Student: The target is bacterial GTP pyrophosphokinase: MLSKAIQIAAYWHAGQVDKSGAPYILHPLRVMMSVEGETDKIVAVLHDVLEDTELTADDLRAHKFSSEIREAVQALTRQTGEDYFDFIARIIPNPIARRVKLADIADNLSPARSSGLNMKLEARYQRARHILLGTLKPQSESAPNPLQEQNANIGKEGK

The starting binder is: MSKEEKDLIEIMRLLERLKKEYEKELEEVRKEDGGDEKKEREIERFLKVLEIIYREAERQLKKYQ

The two are predicted to dock like this:
Amino acid sequence: MLSKAIQIAAYWHAGQVDKSGAPYILHPLRVMMSVEGETDKIVAVLHDVLEDTELTADDLRAHKFSSEIREAVQALTRQTGEDYFDFIARIIPNPIARRVKLADIADNLSPARSSGLNMKLEARYQRARHILLGTLKPQSESAPNPLQEQNANIGKEGK
Amino acid sequence: MSKEEKDLIEIMRLLERLKKEYEKELEEVRKEDGGDEKKEREIERFLKVLEIIYREAERQLKKYQ
């Protein structure tokens, strides 16, 4: 199953690049290498396919991934218009998604991805990390409304 | 050896295994009478993607050496 997950991720992320111009698939692969066990590795390598590609949850079922894997990948997929910290809060009860999200944040903060950071984005990642580690309680954004932030627009260029 | 170097080495080894696996699959698809051209092209496209990823991982690894 792990080889199939890597094939799917590599196929569907093909042609995508990160902000440094490197093939995007290197990020899921690094996250996969930083978690333990086959189930966590499968979820890690697939964690962005529902968000960033045309692959659907029904496609994951058709590939025979377990409900445990599909639920974790779904939990790691931020919904349109969802407040970022509401998204982080709903990851907490899924232990696989929580471990993978911590590894994802670590990669986003690492030298491999740090060229895409600004102070605001780094602060979000650090707060999310503390929530997922249990050192901060998840909370709704205070005023101003978190949906007024332009984080989704930061990641979309040429629109 | 840093974690980043170890990860790149392991990724490159993984891509080598996948390349061999899919080269065998491509050979099997090509042997079939009346061959599935769509499947053949999909495998060929994937092998090209693997090569691009491998060369980038190799390039990044050189920064640590």
């Amino acid at each position: 199953m792990l080889s199939k997950a890597i094939q799917i991720a590599a196929y569907w992320h093909a042609g995508q690049v990160d902000k440094s111009g490197a093939p995007y698939i290197l990020h899921p692969l690094r996250v996969m290498m930083s978690v333990e066990g086959e189930t966590d590795k499968i979820v890690a390598v697939l964690h962005d396919v529902l968000e960033d590609t045309e692959l659907t949850a029904d496609d994951l079922r058709a590939h025979k991934f377990s409900s445990e894997i599909r639920e974790a990948v779904q939990a790691l997929t931020r919904q349109t218009g969802e407040d970022y910290f509401d998204f982080i809060a709903r990851i907490i009860p899924n232990p696989i998604a929580r471990r993978v999200k911590l590894a994802d944040i670590a990669d986003n903060l690492s030298p491999a991805r740090s060229s895409g950071l600004n102070m605001k984005l780094e602060a979000r990642y650090q707060r999310a990390r503390h929530i997922l580690l249990g050192t901060l309680k998840p909370q709704s954004e205070s005023a101003p409304n978190p949906l007024q932030e332009q984080n989704a627009n930061i990641g979309k260029e040429g629109k | 050896m840093s974690k980043e170097e170890k990860d790149l080495i392991e990724i490159m080894r993984l891509l080598e295994r996948l390349k061999k696996e899919y080269e065998k699959e491509l050979e099997e698809v090509r042997k079939e009478d009346g061959g599935d051209e769509k499947k053949e092209r999909e495998i060929e496209r994937f092998l090209k993607v693997l090569e691009i990823i491998y060369r980038e991982a190799e390039r990044q690894l050189k920064k640590y050496q």

Every structure and binding outcome here is computed, not measured.

Round one makes the substitutions I11V and Y22M. Binder Ile11 rests on target Leu29, and binder Tyr22 hydrogen-bonds to target Gln7. Is the pair predicted to harm or help the complex?

Tutor: To harm it, with no reliable placement for the binder. The shorter valine may lose nonpolar contact, but either substitution could be responsible. The starting design remains our template, the best so far.

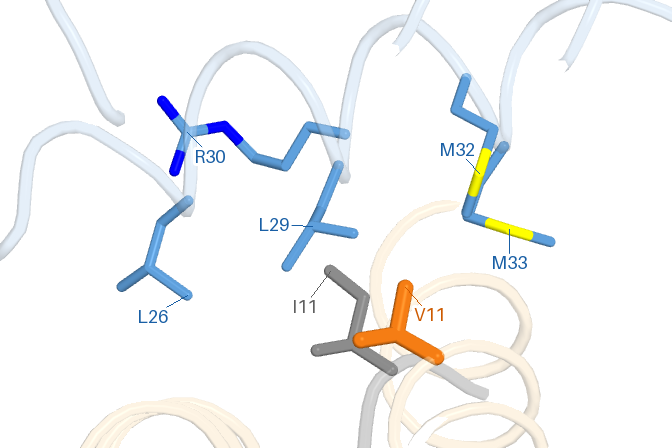
I11V, with the old side chain gray, the new one orange, and target residues including Leu29 and Met33 blue. Only one of the repeated predictions is pictured each time, with dashes for its possible hydrogen bonds; the discussion ignores those that don't recur across predictions.

Student: Round two tries E56Q and Q60E. Binder Glu56 lies against target Pro23, while binder Gln60 grazes target Ala22 and Leu26. Tell me if this compromises predicted binding.

Tutor: It doesn't; it strengthens it, and this becomes the template. Gln56 keeps its contact, and Glu60 settles against target Ala22, Pro23 and Leu26. That closer fit may help, though contacts also shift elsewhere and neither substitution is isolated.

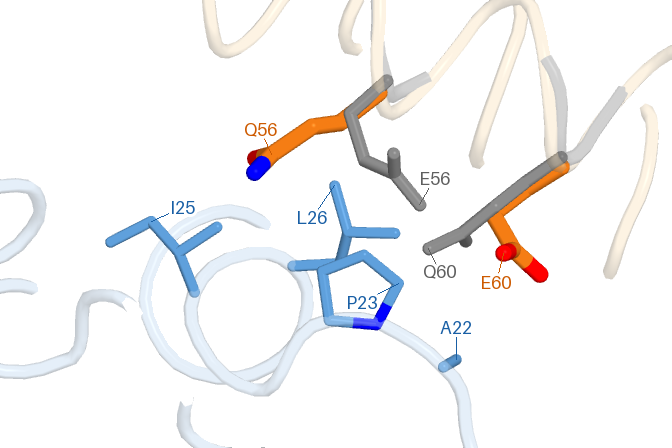
Q60E and E56Q near target Ala22, Pro23 and Leu26, with the old binder overlaid on the new pose.

Student: Round three combines E4M, E10L, I11W and Y22S. Binder Glu4 hydrogen-bonds to the backbone of target Ala112, and binder Tyr22 now to target Ser3. Binder Glu10 and Ile11 touch target Met33, with Ile11 also on target Leu29. Is the variant predicted to bind more tightly than the template?

Tutor: No, far less tightly, and no convincing arrangement emerges. Tryptophan may be too bulky there, though the other substitutions could contribute.

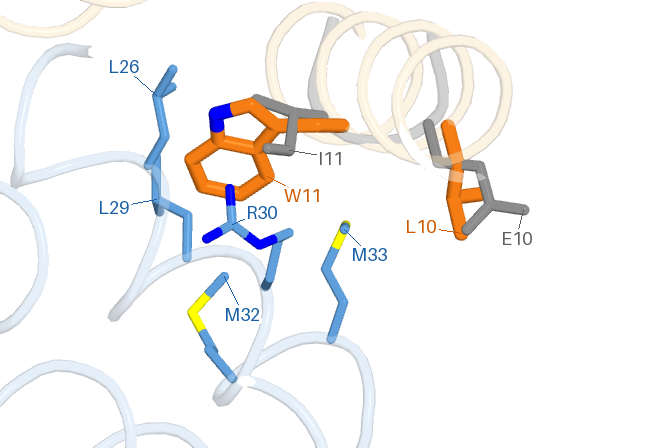
I11W and E10L overlaid on the earlier pose, near target Leu29 and Met33.

Student: Round four is L14F. Binder Leu14 sits against target Met33. Would you expect this to destabilise the complex?

Tutor: No, it is likely stabilised greatly, and L14F joins the template. Phe14 reaches both Met32 and Met33 of the target. Flexible, sulfur-containing methionines fit well around aromatic rings, which plausibly explains the gain.

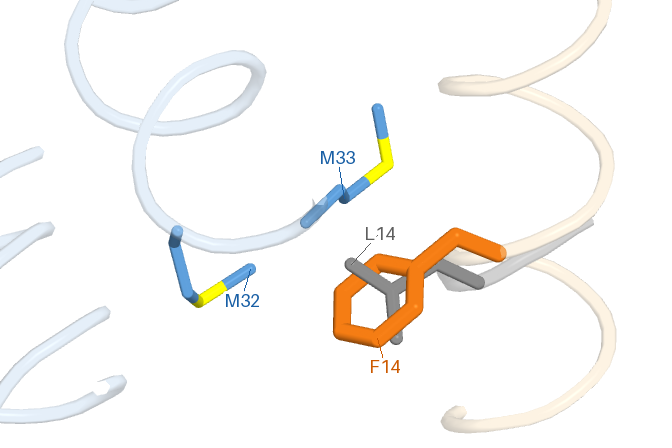
L14F beside target Met32 and Met33.

Student: In round five, binder Arg59 has no consistent target contact. Categorise R59E: affinity-enhancing, affinity-reducing or affinity-neutral.

Tutor: Predicted to be about affinity-neutral, so the template stays. Glu59 finds no partner either, probably why the charge reversal matters little.

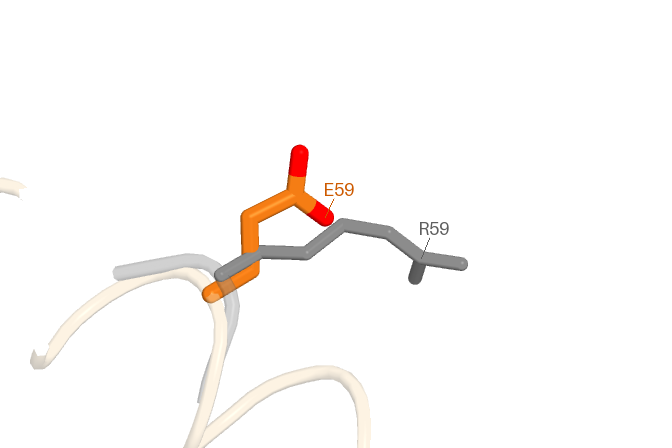
R59E, with no target residue close enough to draw.

Student: Round six is V49N. Binder Val49 leans on target Gln7. Is this likely to harm binding?

Tutor: Yes, the predicted harm is large. Asn49 makes no lasting contact, and binder Ile53 leaves target Leu29, although other contacts form. Asparagine is costly to shield from water and poorly suited to helices, so it may disturb the local fit.

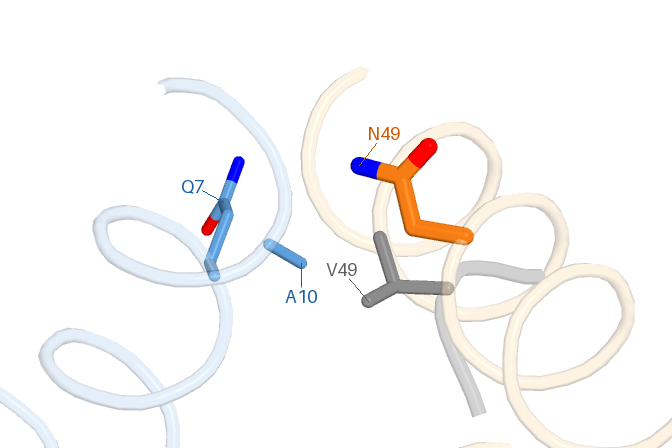
V49N near target Gln7 and Ala10.

Student: Round seven pairs F46L with E60L. Binder Phe46 covers target Ser3, Ile6 and Gln7, and binder Glu60 meets target Ala22 and Pro23. Harmful or helpful to the modelled complex?

Tutor: Very harmful, leaving the binder's position uncertain. Leucine may not replace the ring's broad surface, but losing Glu60 could matter too.

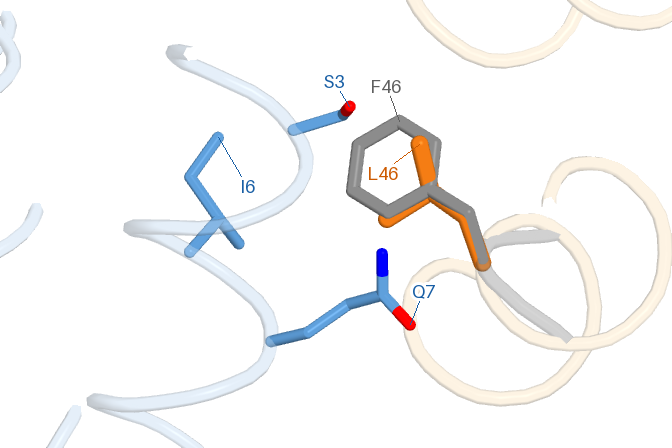
F46L overlaid on the earlier pose, near target Ser3, Ile6 and Gln7.

Student: Round eight is A57W. Binder Ala57 only brushes target Leu26. Tell me if predicted binding is compromised.

Tutor: Yes, severely, and no dependable docking remains. Alanine probably occupies a tight space that cannot take tryptophan.

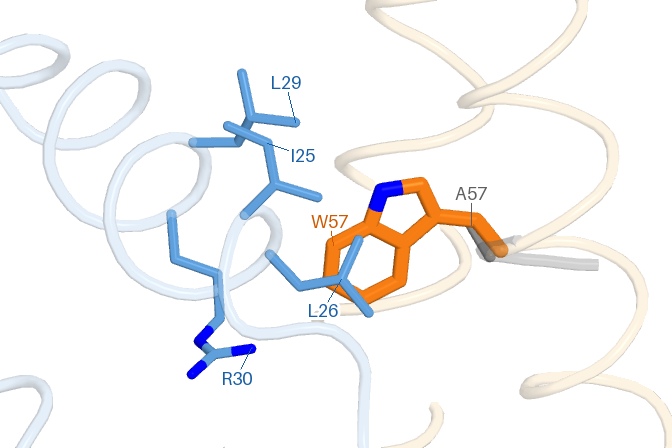
A57W overlaid on the earlier pose, near target Ile25, Leu26 and Leu29.

Student: Round nine brings K3L, E4F, F46N and V49M. Binder Lys3 skims target Pro111, and binder Glu4 hydrogen-bonds to target Ala112. Binder Phe46 and Val49 share target Gln7, with Phe46 also on target Ser3 and Ile6. Does this variant bind more tightly in the predictions?

Tutor: No, much less tightly, with no trustworthy placement. Trading the aromatic ring for a small polar group is a plausible cause, though not an isolated one.

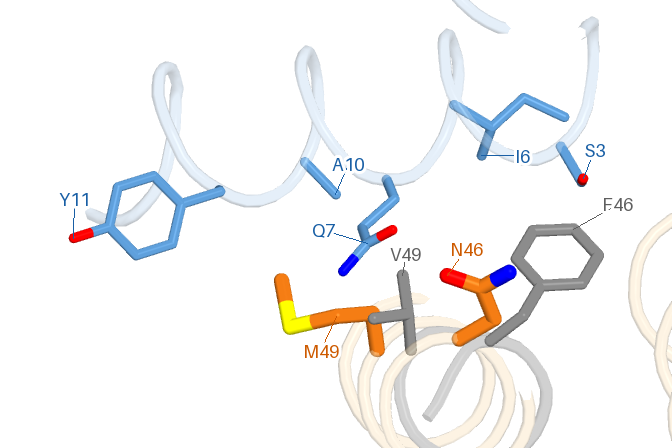
F46N and V49M near target Ser3, Ile6 and Gln7.

Student: Round ten tries K6R and Y22Q. Binder Lys6 has no regular partner, and binder Tyr22 rests on target Ser3. Would you expect a destabilised complex?

Tutor: No, stability likely stays about the same, and the template is unchanged. Neither new residue holds onto the target, and some packing shifts elsewhere. The tyrosine appears dispensable here.

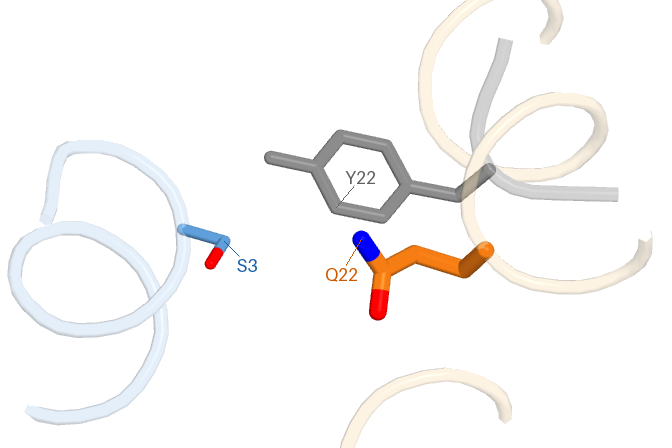
Y22Q near target Ser3.

Student: Round eleven is R45V. Binder Arg45 lightly touches target Gln7. How would you categorise its effect on predicted affinity?

Tutor: Affinity-reducing. Val45 makes the same faint contact, while distant binder Glu4 loses its hydrogen bond to target Ala112. The local contacts don't explain this; valine's weaker preference for helices might.

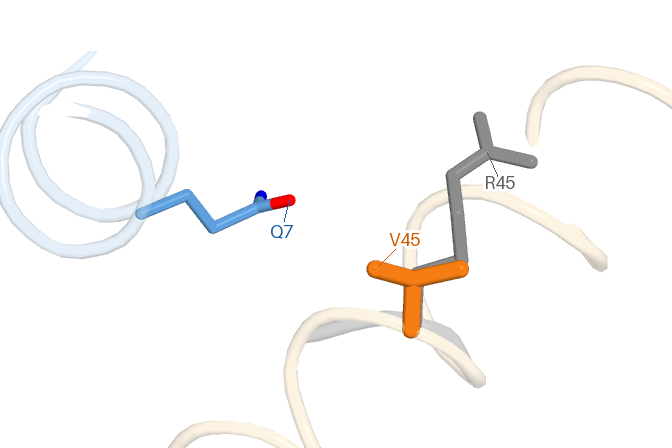
R45V near target Gln7.

Student: Round twelve combines E4P, E10G, Y22Q and K31R. Binder Glu4 hydrogen-bonds to target Ala112, binder Glu10 grazes target Met33, and binder Tyr22 meets target Ser3. Binder Lys31 has no lasting contact. Is this likely to harm binding?

Tutor: No, it is predicted to be beneficial, and all four enter the template. Pro4 gives up the hydrogen bond but nestles against the target loop at Pro111 and Ala112. Gly10 and Gln22 make only faint contact, and Arg31 nothing steady. Binder Phe14 gains target Ile6 and binder Glu60 regains target Leu26, while binder Val49 and Ile53 loosen. Proline may suit both that nonpolar loop and its own place near the helix start, but the credit belongs to the set.

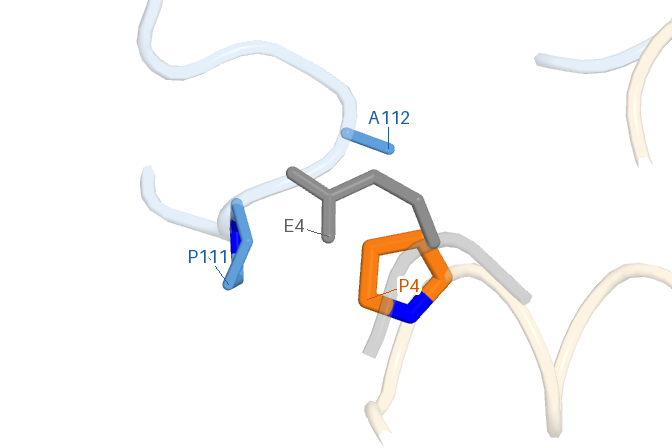
E4P beside target Pro111 and Ala112.

Student: Round thirteen makes P4I, L8P, I11V and I53T. Binder Pro4 sits on that loop and binder Ile11 on target Leu29. Binder Leu8 and Ile53 brush target Leu26, with Ile53 also skimming target Ile6, Ala10 and Leu29. Is the predicted effect harmful or helpful?

Tutor: Strongly harmful, with no clear bound arrangement. Proline further into the helix may break it, though the other substitutions also alter contacting residues.

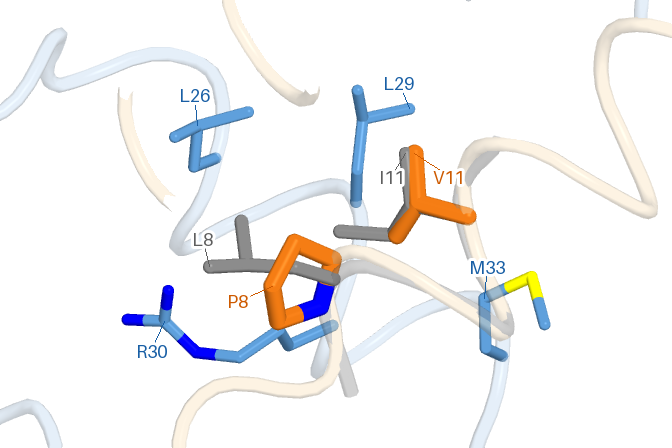
I11V and L8P overlaid on the earlier pose, near target Leu26, Leu29 and Met33.

Student: Round fourteen tries K3Q, G10S, I53V and E60D. Binder Lys3 now lacks a steady partner, binder Gly10 grazes target Met33, and binder Ile53 has those same light contacts. Binder Glu60 lies on target Ala22, Pro23 and Leu26. Tell me if modelled binding suffers.

Tutor: Yes, badly; the binder cannot be placed reliably. Valine and aspartate are each a carbon shorter than the residues they replace, so lost reach may contribute.

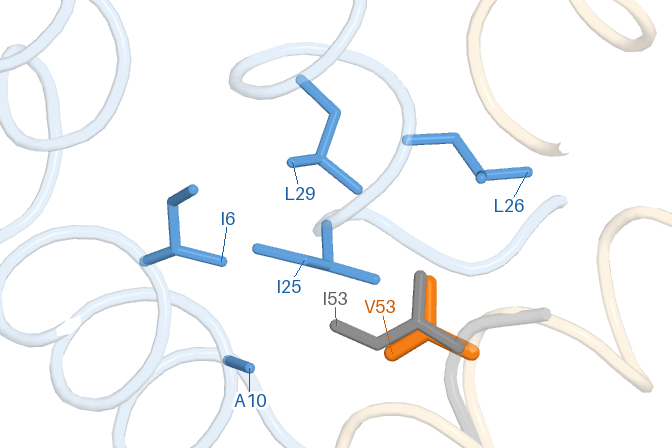
I53V near target Ile6, Ala10, Leu26 and Leu29.

Student: Round fifteen repeats R59E on the current template, where binder Arg59 still has no consistent contact. Is binding expected to be tighter?

Tutor: No, about as tight, so it isn't kept. Glu59 again stays clear of the target, suggesting this position lies outside the interface.

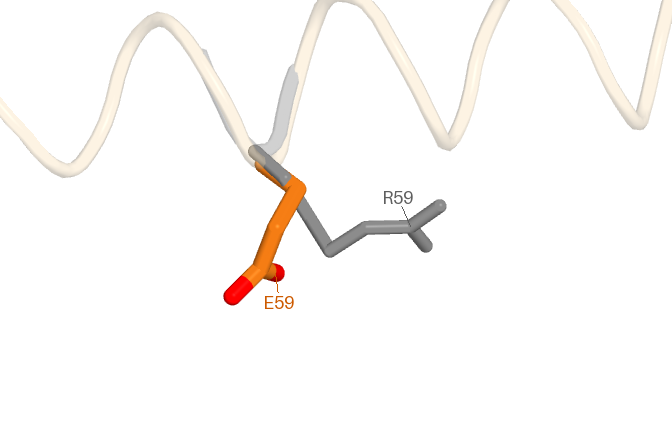
R59E, with no target residue within drawing distance.

Student: Round sixteen pairs P4W with Q56F. Binder Pro4 touches target Pro111 and Ala112, and binder Gln56 touches target Pro23. Would you expect the pair to destabilise the complex?

Tutor: Yes, likely by a large margin, and no credible placement remains. Either ring could crowd the target loop it faces.

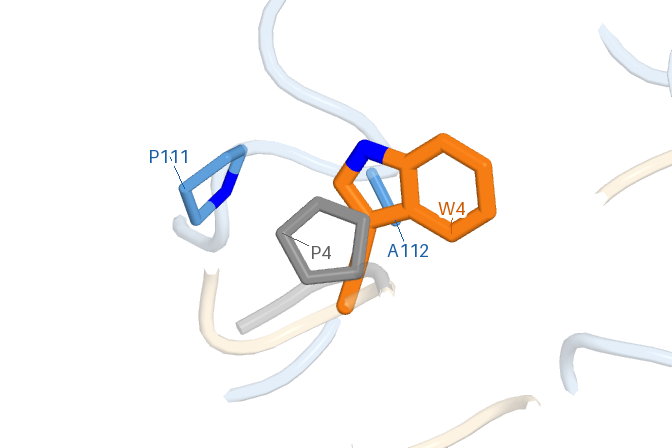
P4W overlaid on the earlier pose, near target Pro111 and Ala112.

Student: Round seventeen is I53W. Binder Ile53 sits loosely among target Ile6, Ala10, Leu26 and Leu29. Is it affinity-enhancing, affinity-reducing or affinity-neutral?

Tutor: Predicted to be sharply affinity-reducing, with the docking unresolved. The surroundings are nonpolar, but probably leave too little room for tryptophan.

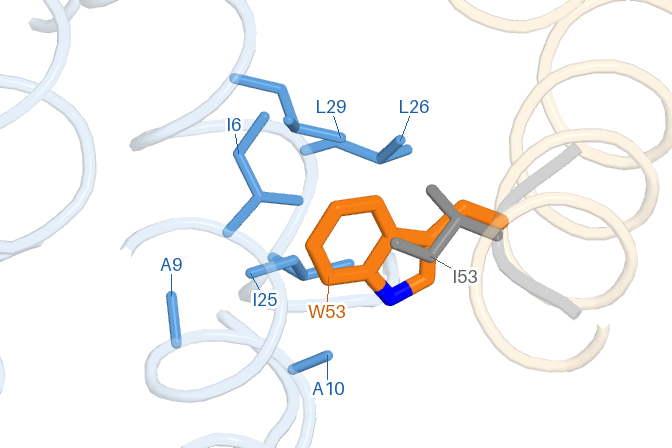
I53W near target Ile6, Ala10, Ile25 and Leu29.

Student: Round eighteen makes Q22E and Q56H. Binder Gln22 just reaches target Ser3, and binder Gln56 rests on target Pro23. Is this likely to harm binding?

Tutor: Yes, it is predicted to be very harmful. Both new residues keep the old contacts, so these don't explain the loss.

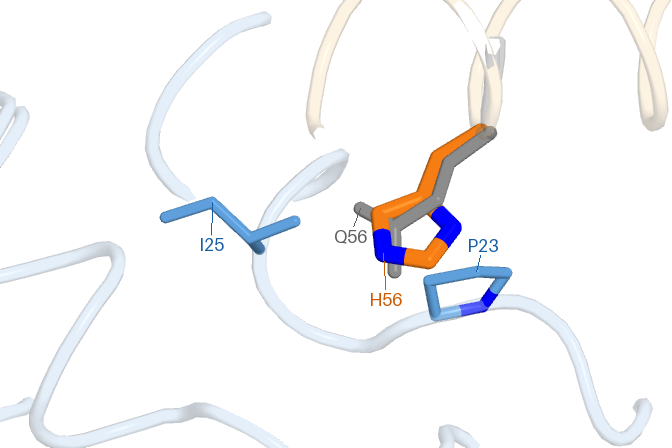
Q56H near target Pro23 and Ile25.

Student: Which design comes out best overall?

Tutor: The template from round twelve, predicted to bind far better than the start. It carries E4P, E10G, L14F, Y22Q, K31R, E56Q and Q60E: MSKPEKDLIGIMRFLERLKKEQEKELEEVRREDGGDEKKEREIERFLKVLEIIYRQAERELKKYQ

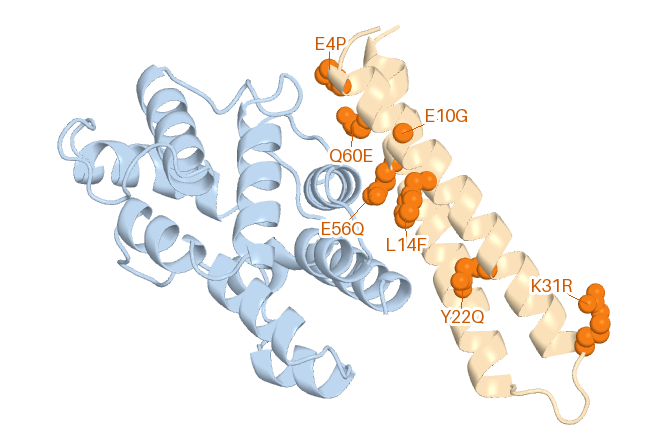
The whole final complex, with the target pale blue, the binder pale orange, and side chains that differ from the start as orange spheres.

Student: What does this target want from a binder?

Tutor: The predictions favor two helices presenting closely fitted, largely nonpolar surfaces. On the first, binder Phe14 spans target Ile6, Met32 and Met33, and its ring is the only gain traced to a single substitution. Binder Ile11 supplies an aliphatic contact with target Leu29, and compact binder Pro4 meets target Pro111 and Ala112.

On the second, the predictions favor keeping the binder's aromatic Phe46 against target Ser3, Ile6 and Gln7, and its long, polar Gln56 and Glu60 around target Pro23. Binder Glu42 forms a salt bridge with target Lys4, while binder Asp7 touches target Arg30 near the like charge of target Asp107; neither position is varied.

They disfavor tryptophan at binder positions 53 and 57, where light contact apparently does not mean ample room, along with asparagine at 49 and valine at 45. Combinations that shorten binder Ile11, Phe46 or Glu60, put a ring at 56 or place proline at 8 also fare poorly, though individual blame is uncertain. Binder position 59 appears to accept either charge.